# Fitting a minibinder to the strands and loops of VirK

How does a small helical protein grip a surface that mixes oil with charge? This site on VirK, a protein from Gammaproteobacteria, presents phenylalanines and a methionine on its strands, alongside serines, arginines and acidic residues. Burying the greasy groups is favorable, but burying a polar group costs energy unless it finds a partner.

Target sequence: MKTSKTLQMACVAALCSMAIAATAETTQTLDDILPYGRSLKTVESLVNALENGAIVNASVDLSACTRQDGGTASQTRGGLTVSPYRLQADGTLSFSDSHFTVSTRSGTPMPIMQFLRYSVKPEGAITVTSFIFSVPDYRLTSEVGFDCAINDGVSFHAAY

Starting binder, 64 residues: SLEEMLKDPAGFKARLKDNPELSMDVFKFNEKAGGSFDLAAFLKEIGMTLEEFFQKFQEYLISQ

Predicted structure:
């Protein structure tokens, strides 16, 4: 009679212990299990992901960056896939994107062609350079640099 | 000597293939020309689409 109850208590305790251990092993942060890209929070992890063939997306918010010319902060937000890219011998990662879009900067909607160059230093500093060309004559009308940093104006996620 | 290279359309296109920085030189020339240079006509003369030319410019940008 007493031996039977003690054995039942031991079995329950063992099951609770295994359930706790299994729960602890499978517990992850919400960011690790959501159906969206894995955050690449360091330049090292970003470069490793690219070199191992991961698809990497950059999220851009230039309002978090400092204009090099001291002008009014940009409100540009966007995204791009990091491809093609170049990794330089000094560890600098370079990539670019282009947009045919409309600018209202002049107070009138105007078609433009914009190029953005991204330069990611190993220490996490990121320079974004915006080149704007008028349409249809494609004259360079603006060349503005932005000082950003990884996770501060530009962030990266791997989709695999 | 950019002006001399622009007088030889086939030669310029061949140079641009291996020297994407020439795309920026053309844009700077176009800016300085103040409307007297017709970029679209030039690209047509060298047998290059605007898209192909912009691809060379992107190659230049990422090589920096």
């Amino acid at each position: 009679m007493k031996t039977s109850k003690t054995l039942q208590m031991a079995c329950v305790a063992a099951l609770c212990s295994m359930a706790i251990a299994a729960t602890a092993e499978t517990t992850q942060t919400l960011d690790d299990i959501l159906p969206y890209g894995r955050s690449l929070k360091t330049v090292e992890s970003l470069v490793n992901a690219l070199e191992n063939g991961a698809i990497v997306n950059a999220s851009v918010d230039l309002s978090a960056c400092t204009r090099q010319d001291g002008g009014t902060a940009s409100q540009t937000r966007g995204g791009l896939t990091v491809s093609p890219y170049r990794l330089q011998a000094d560890g600098t990662l370079s990539f670019s994107d282009s947009h045919f879009t409309v600018s209202t900067r002049s107070g009138t909607p105007m078609p433009i062609m914009q190029f953005l160059r991204y330069s990611v230093k190993p220490e996490g500093a990121i320079t974004v350079t915006s080149f704007i060309f008028s349409v249809p004559d494609y004259r360079l009308t603006s060349e503005v640099g932005f000082d950003c940093a990884i996770n501060d104006g530009v962030s990266f996620h791997a989709a695999y | 000597s950019l002006e001399e290279m622009l007088k030889d359309p086939a030669g310029f296109k061949a140079r641009l293939k291996d020297n994407p920085e020439l795309s920026m030189d053309v844009f700077k020339f176009n800016e300085k020309a103040g409307g007297s240079f017709d970029l679209a006509a030039f690209l047509k003369e060298i047998g290059m689409t605007l898209e192909e030319f912009f691809q060379k410019f992107q190659e230049y940008l990422i090589s920096q």

All structures and effects here are computed, with no binding measured. Each trial is compared with the baseline, the best design so far. Residues numbered up to 64 are the binder's; all higher numbers are the target's.

The binder starts with Phe27 and Asn30 of its third helix against target Phe133 and the Asp137–Tyr138 loop. Its fifth helix, carrying positions 50 to 62, lies across the strands.

## Trial 1: valine in place of Leu61

What happens when this hydrophobic side chain is shortened?

Result: The variant is predicted to bind more weakly, so leucine stays. Both residues touch target Phe115, Arg117 and Phe131, but binder Phe54 shifts from Phe115 to Phe133, and Gln64 stops resting on Arg117. Valine's shorter reach and poorer fit to helices may loosen this end.

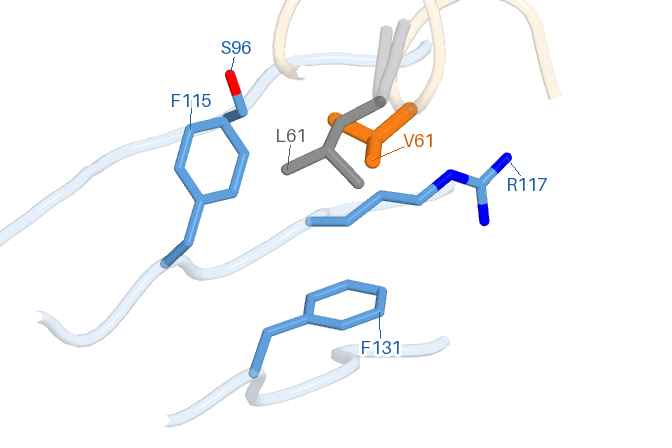
Valine in place of Leu61 near Phe115, Arg117 and Phe131, with the old side chain gray, the new one orange and target residues blue. Only one of the repeated predictions is pictured each time, with dashes for its possible hydrogen bonds; the text goes by what most predictions agree on, which may be fewer bonds.

## Trial 2: tyrosine in place of Phe27, phenylalanine in place of Leu50

How does the interface take an added hydroxyl and an added ring?

Result: Predicted binding is far weaker, and both swaps are dropped. Phe27 lay against target Phe133 and Leu50 against Tyr138, but the variant has no reliable placement. Burying a hydroxyl could be costly, though neither swap can be blamed separately.

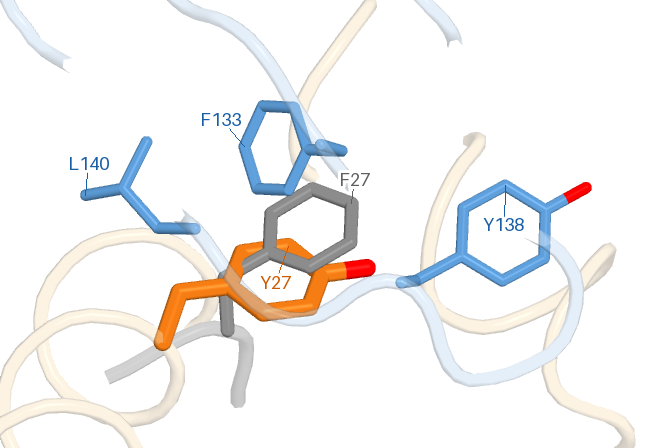
Tyrosine in place of Phe27, with target Phe133, Tyr138 and Leu140.

## Trial 3: lysine in place of Leu50

What does a positive charge do here?

Result: The variant is predicted to bind about as tightly, and the baseline stands. Leucine rests on target Tyr138, whereas lysine only grazes it, suggesting that this contact contributes little.

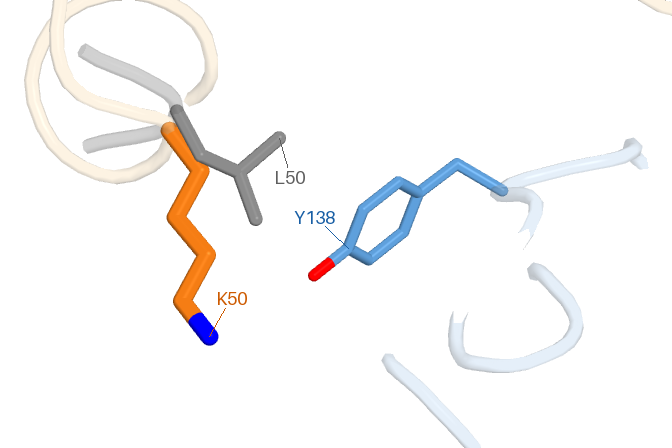
Lysine in place of Leu50, beside target Tyr138.

## Trial 4: tryptophan in place of Phe54

Does a larger ring change the grip?

Result: Predicted binding is essentially unchanged, so phenylalanine remains. Either ring meets target Met113, Phe115 and Tyr138. This greasy patch apparently has room for tryptophan without rewarding its size.

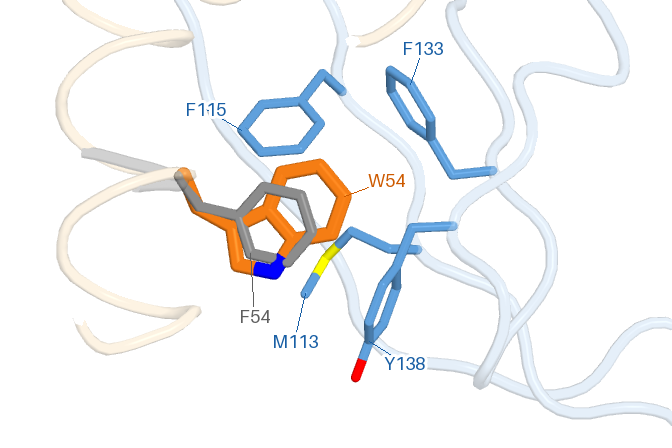
Tryptophan in place of Phe54, among target Met113, Phe115, Phe133 and Tyr138.

## Trial 5: lysine in place of Glu31, arginine in place of Gln64

What follows from making both positions basic?

Result: The pair is predicted to bind much like the baseline and is not kept. Lys31 settles against target Arg139 and Leu140, which glutamate only brushed. Arg64 keeps the backbone hydrogen bond to Gln88 but brings a like charge near Arg117, where glutamine had packed. A gain and a penalty may cancel, or both may be small.

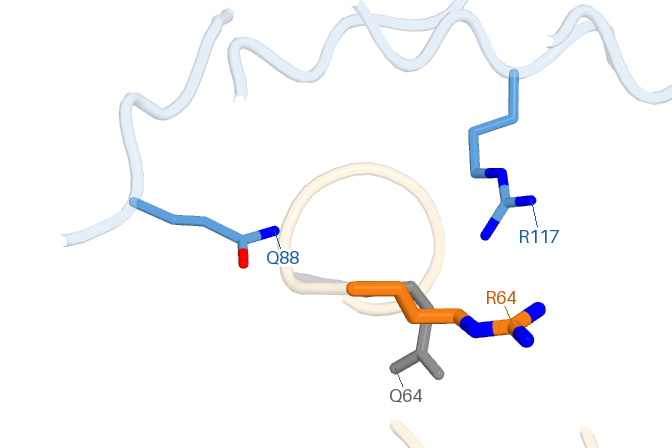
Arginine in place of Gln64, near target Gln88 and Arg117.

## Trial 6: tyrosine in place of Asn30

How does an aromatic ring compare with a small amide?

Result: This design is predicted to bind more tightly and becomes the baseline. Asparagine hydrogen-bonded to the backbone of target Asp137 and Tyr138. Tyrosine keeps the Asp137 bond, lies against Tyr138 and Arg139, and adds a backbone hydrogen bond with Arg139. Its ring probably helps by covering the loop while preserving polar pairing.

Elsewhere, binder Lys28 gains contact with Leu140 and a salt bridge to Glu143, while Phe54 leaves Met113.

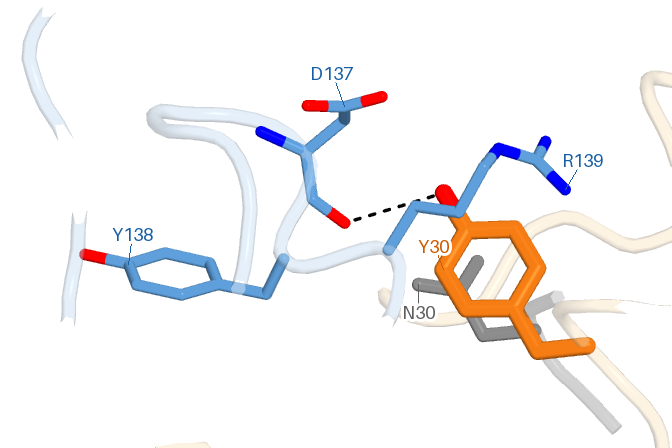
Tyrosine in place of Asn30, with target Asp137, Tyr138 and Arg139.

## Trial 7: glutamine in place of Tyr30, tyrosine in place of Ile62

What if a ring is removed from one helix and added to the other?

Result: Much weaker binding is predicted, and neither swap survives. Gln30 keeps the hydrogen bonds to target Asp137 and Arg139 but loses the packing on Tyr138. Where Ile62 touched Phe95, tyrosine spreads across Pro84 to Arg86, Phe95 and Ser96, hydrogen-bonding to Ser96 and the Pro84 backbone.

More contacts need not mean a better fit. The lost ring, crowding at position 62, or both could be responsible.

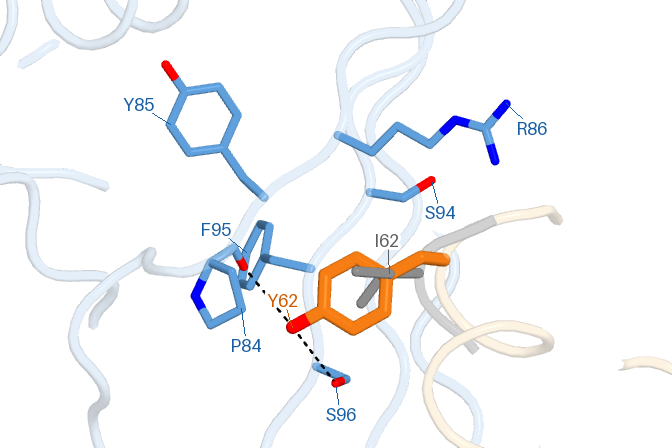
Tyrosine in place of Ile62, with target Pro84, Tyr85, Arg86, Phe95 and Ser96.

## Trial 8: methionine in place of Phe27, isoleucine in place of Leu39

How much does shape matter when both positions stay hydrophobic?

Result: The variant is predicted to bind far more weakly and is discarded. Phe27 met target Phe133, while Leu39, on the fourth helix, hardly reached Asp137 and Tyr138. With no dependable pose for the variant, contacts cannot explain the loss. Either swap might disturb the binder's own packing.

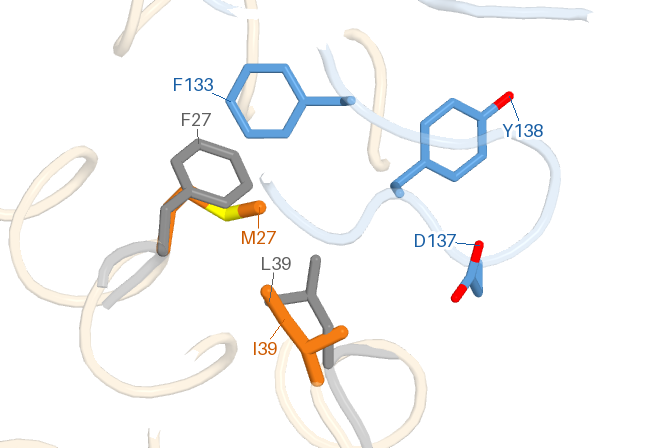
Methionine in place of Phe27 and isoleucine in place of Leu39, near target Phe133, Asp137 and Tyr138.

## Trial 9: glutamate in place of Met24, tryptophan in place of Leu50

What do an acid and a bulky ring do together?

Result: The prediction shows little change in binding, leaving the baseline as it is. Glu24 gives up methionine's contact with target Phe131 and sits near the like-charged Glu143. Trp50 rests on Tyr138, as leucine did, and binder Phe54 regains Met113. That packing might offset the repulsion, but the effects are not separated.

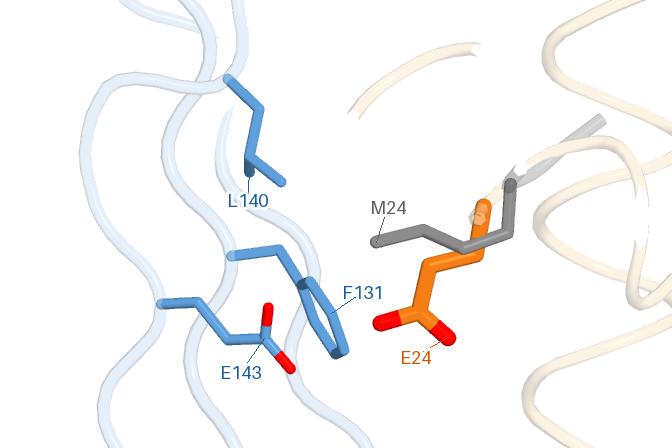
Glutamate in place of Met24, near target Phe131, Leu140 and Glu143.

## Trial 10: methionine in place of Leu61, alanine in place of Ile62

What happens when these neighbors lose their branched side chains?

Result: Binding is predicted to be much weaker, so both stay as they were. Leu61 contacted target Ser96, Phe115, Arg117 and Phe131, and Ile62 contacted Phe95. The variant cannot be placed with confidence, and this trial alone cannot say which swap matters.

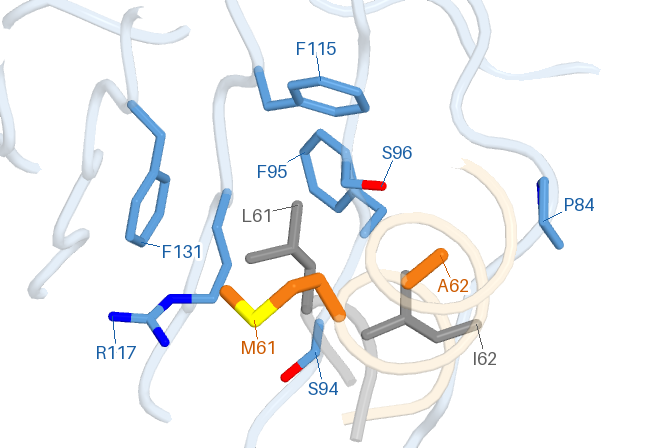
Methionine in place of Leu61 and alanine in place of Ile62, laid onto the earlier design's pose near target Phe95, Ser96, Phe115 and Arg117.

## Trial 11: alanine in place of Ile62

What does the alanine do by itself?

Result: Alone, it is also predicted to bind far more weakly, and isoleucine is retained. Again no trustworthy pose emerges. A methyl group probably cannot replace isoleucine's packing against target Phe95. This swap could account for the previous loss, leaving the effect of Met61 unknown.

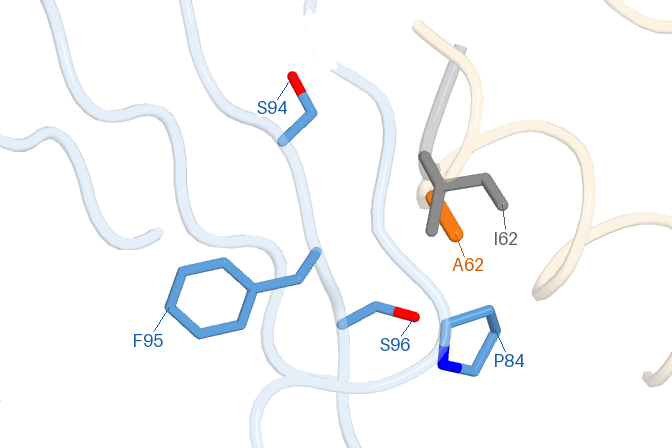
Alanine in place of Ile62, laid onto the earlier design's pose beside target Pro84, Phe95 and Ser96.

## Trial 12: tyrosine in place of Leu39, glutamine in place of Leu61

How do more polar residues fare at these leucines?

Result: This pair is predicted to bind much more weakly and is set aside. Its position on the target is uncertain. Glutamine would put an amide where Leu61 met target Phe115 and Phe131, a plausible penalty. Tyr39, replacing a residue at the fringe of the interface, could also contribute.

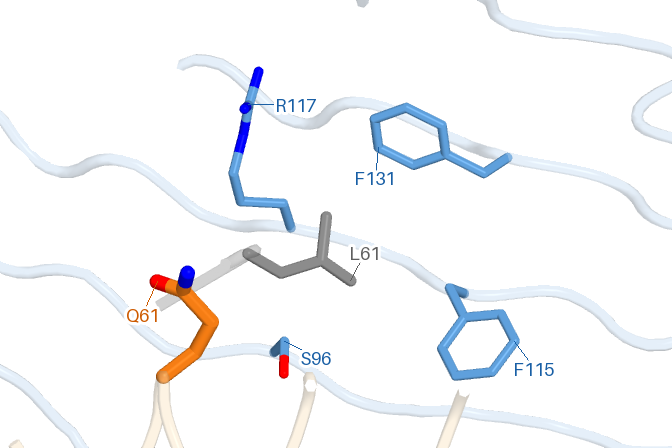
Glutamine in place of Leu61, laid onto the earlier design's pose near target Ser96, Phe115, Arg117 and Phe131.

## Trial 13: alanine in place of Glu31

What comes of trimming this acid to a methyl group?

Result: Tighter binding is predicted, and Ala31 joins Tyr30 in the baseline. Glutamate only skimmed target Arg139 and Leu140, whereas alanine sits against Leu140. Binder Leu61 gains a backbone hydrogen bond with Arg117, although Lys28 loses its contacts with Leu140 and Glu143.

A small, helix-favoring residue may let the helix seat more comfortably. Removing the acid may not be the whole story, since the pair containing Lys31 brought no gain.

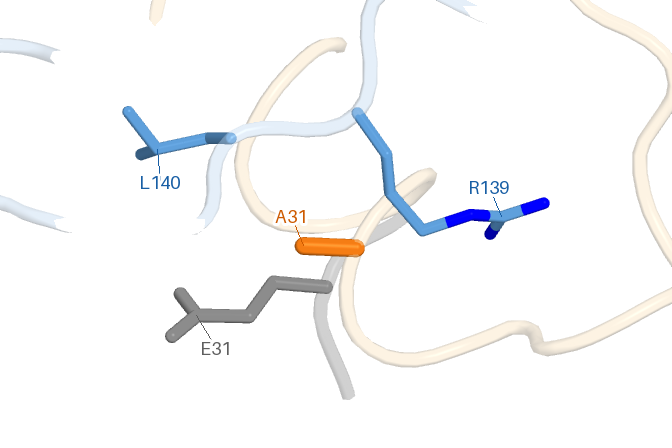
Alanine in place of Glu31, beside target Arg139 and Leu140.

## Trial 14: histidine in place of Gln58, tyrosine in place of Ile62

How do rings one helical turn apart suit the strands?

Result: The design is predicted to bind far more weakly, and the baseline holds. Gln58 hydrogen-bonded to target Ser96, and Ile62 lay on Pro84 and Phe95; the variant has no convincing pose. Both pairs containing Tyr62 fare badly, which casts suspicion on it without isolating it.

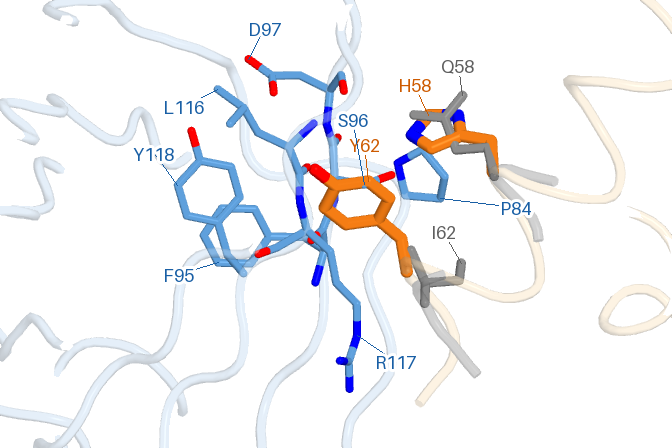
Histidine in place of Gln58 and tyrosine in place of Ile62, laid onto the earlier design's pose near target Pro84, Phe95, Ser96 and Arg117.

## Trial 15: asparagine in place of Gln58

Does the length of this amide matter?

Result: Predicted binding stays about level, and glutamine is kept. Both side chains hydrogen-bond to target Ser96, so either length appears to serve.

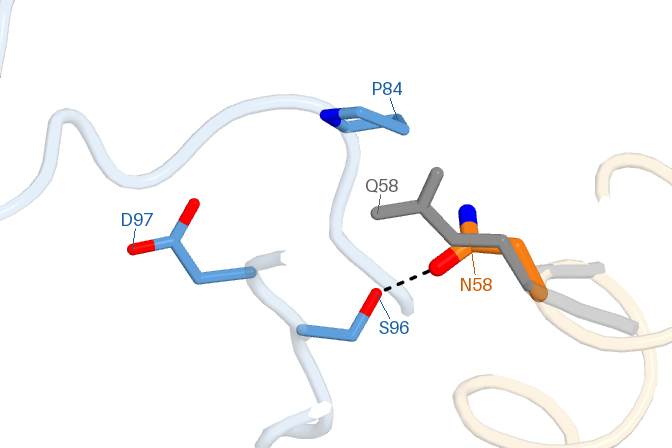
Asparagine in place of Gln58, with target Pro84, Ser96 and Asp97.

## Trial 16: tyrosine in place of Met24, leucine in place of Phe27

What if the aromatic ring moves one turn along the helix?

Result: The variant is predicted to bind more tightly, and both swaps are carried forward. Tyr24 keeps methionine's contact with target Phe131 and adds packing and a hydrogen bond with Glu143. Leu27 meets Phe133 as phenylalanine did. Binder Phe54 regains Met113, while Gln58 loses its earlier bond to Ser96, though it bonds to that residue's backbone.

Tyrosine plausibly suits a spot between a ring and an acid, but the credit belongs to the pair.

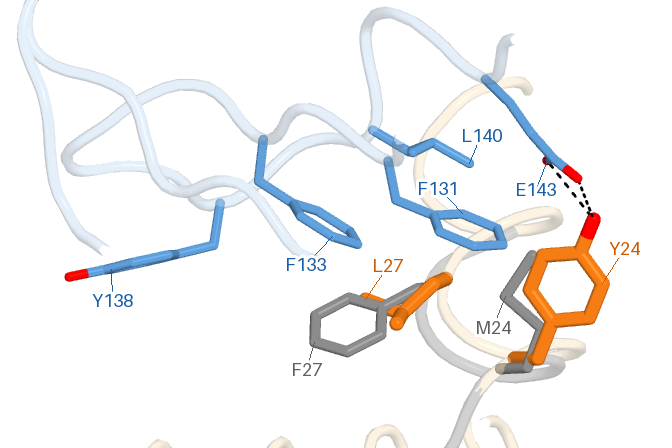
Tyrosine in place of Met24 and leucine in place of Phe27, with target Phe131, Phe133 and Glu143.

## The final design

The best design overall carries Tyr24, Leu27, Tyr30 and Ala31, all on the third helix. It is predicted to bind far more tightly than the start, with a confidently modelled interface.

Final sequence: SLEEMLKDPAGFKARLKDNPELSYDVLKFYAKAGGSFDLAAFLKEIGMTLEEFFQKFQEYLISQ

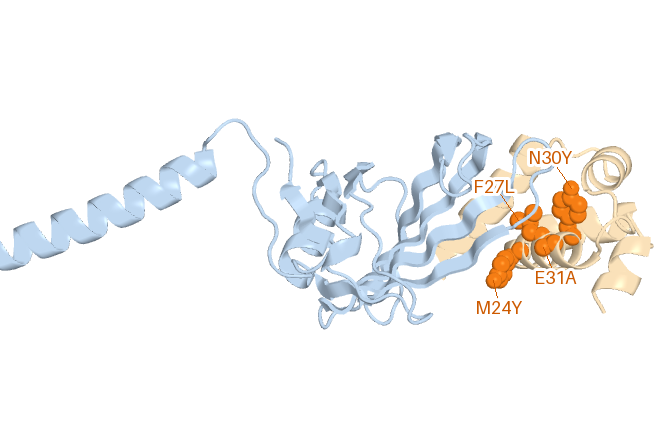
The final complex, with the target pale blue, the binder pale orange and side chains that differ from the start as orange spheres.

## What this target wants from a binder

The predictions favor a hydrophobic center, with binder Leu27, Phe54, Phe57 and Leu61 covering target Met113, Phe115, Phe131 and Phe133, and Ile62 against Pro84 and Phe95. Position 54 accepts either phenylalanine or tryptophan; Phe57 is untested.

Around that center, they favor tyrosine at 30 to cover and hydrogen-bond with the Asp137–Arg139 loop, and alanine at 31 against Leu140. Tyrosine at 24, paired with leucine at 27, bridges Phe131 and Glu143. Either amide at 58 can reach Ser96, and position 50 appears permissive.

The clearest things to avoid are valine at 61 and alanine at 62, each predicted to weaken binding alone. Tyrosine at 62, glutamine at 61, tyrosine or methionine at 27, and swaps at 39 also deserve caution, although that evidence comes only from pairs.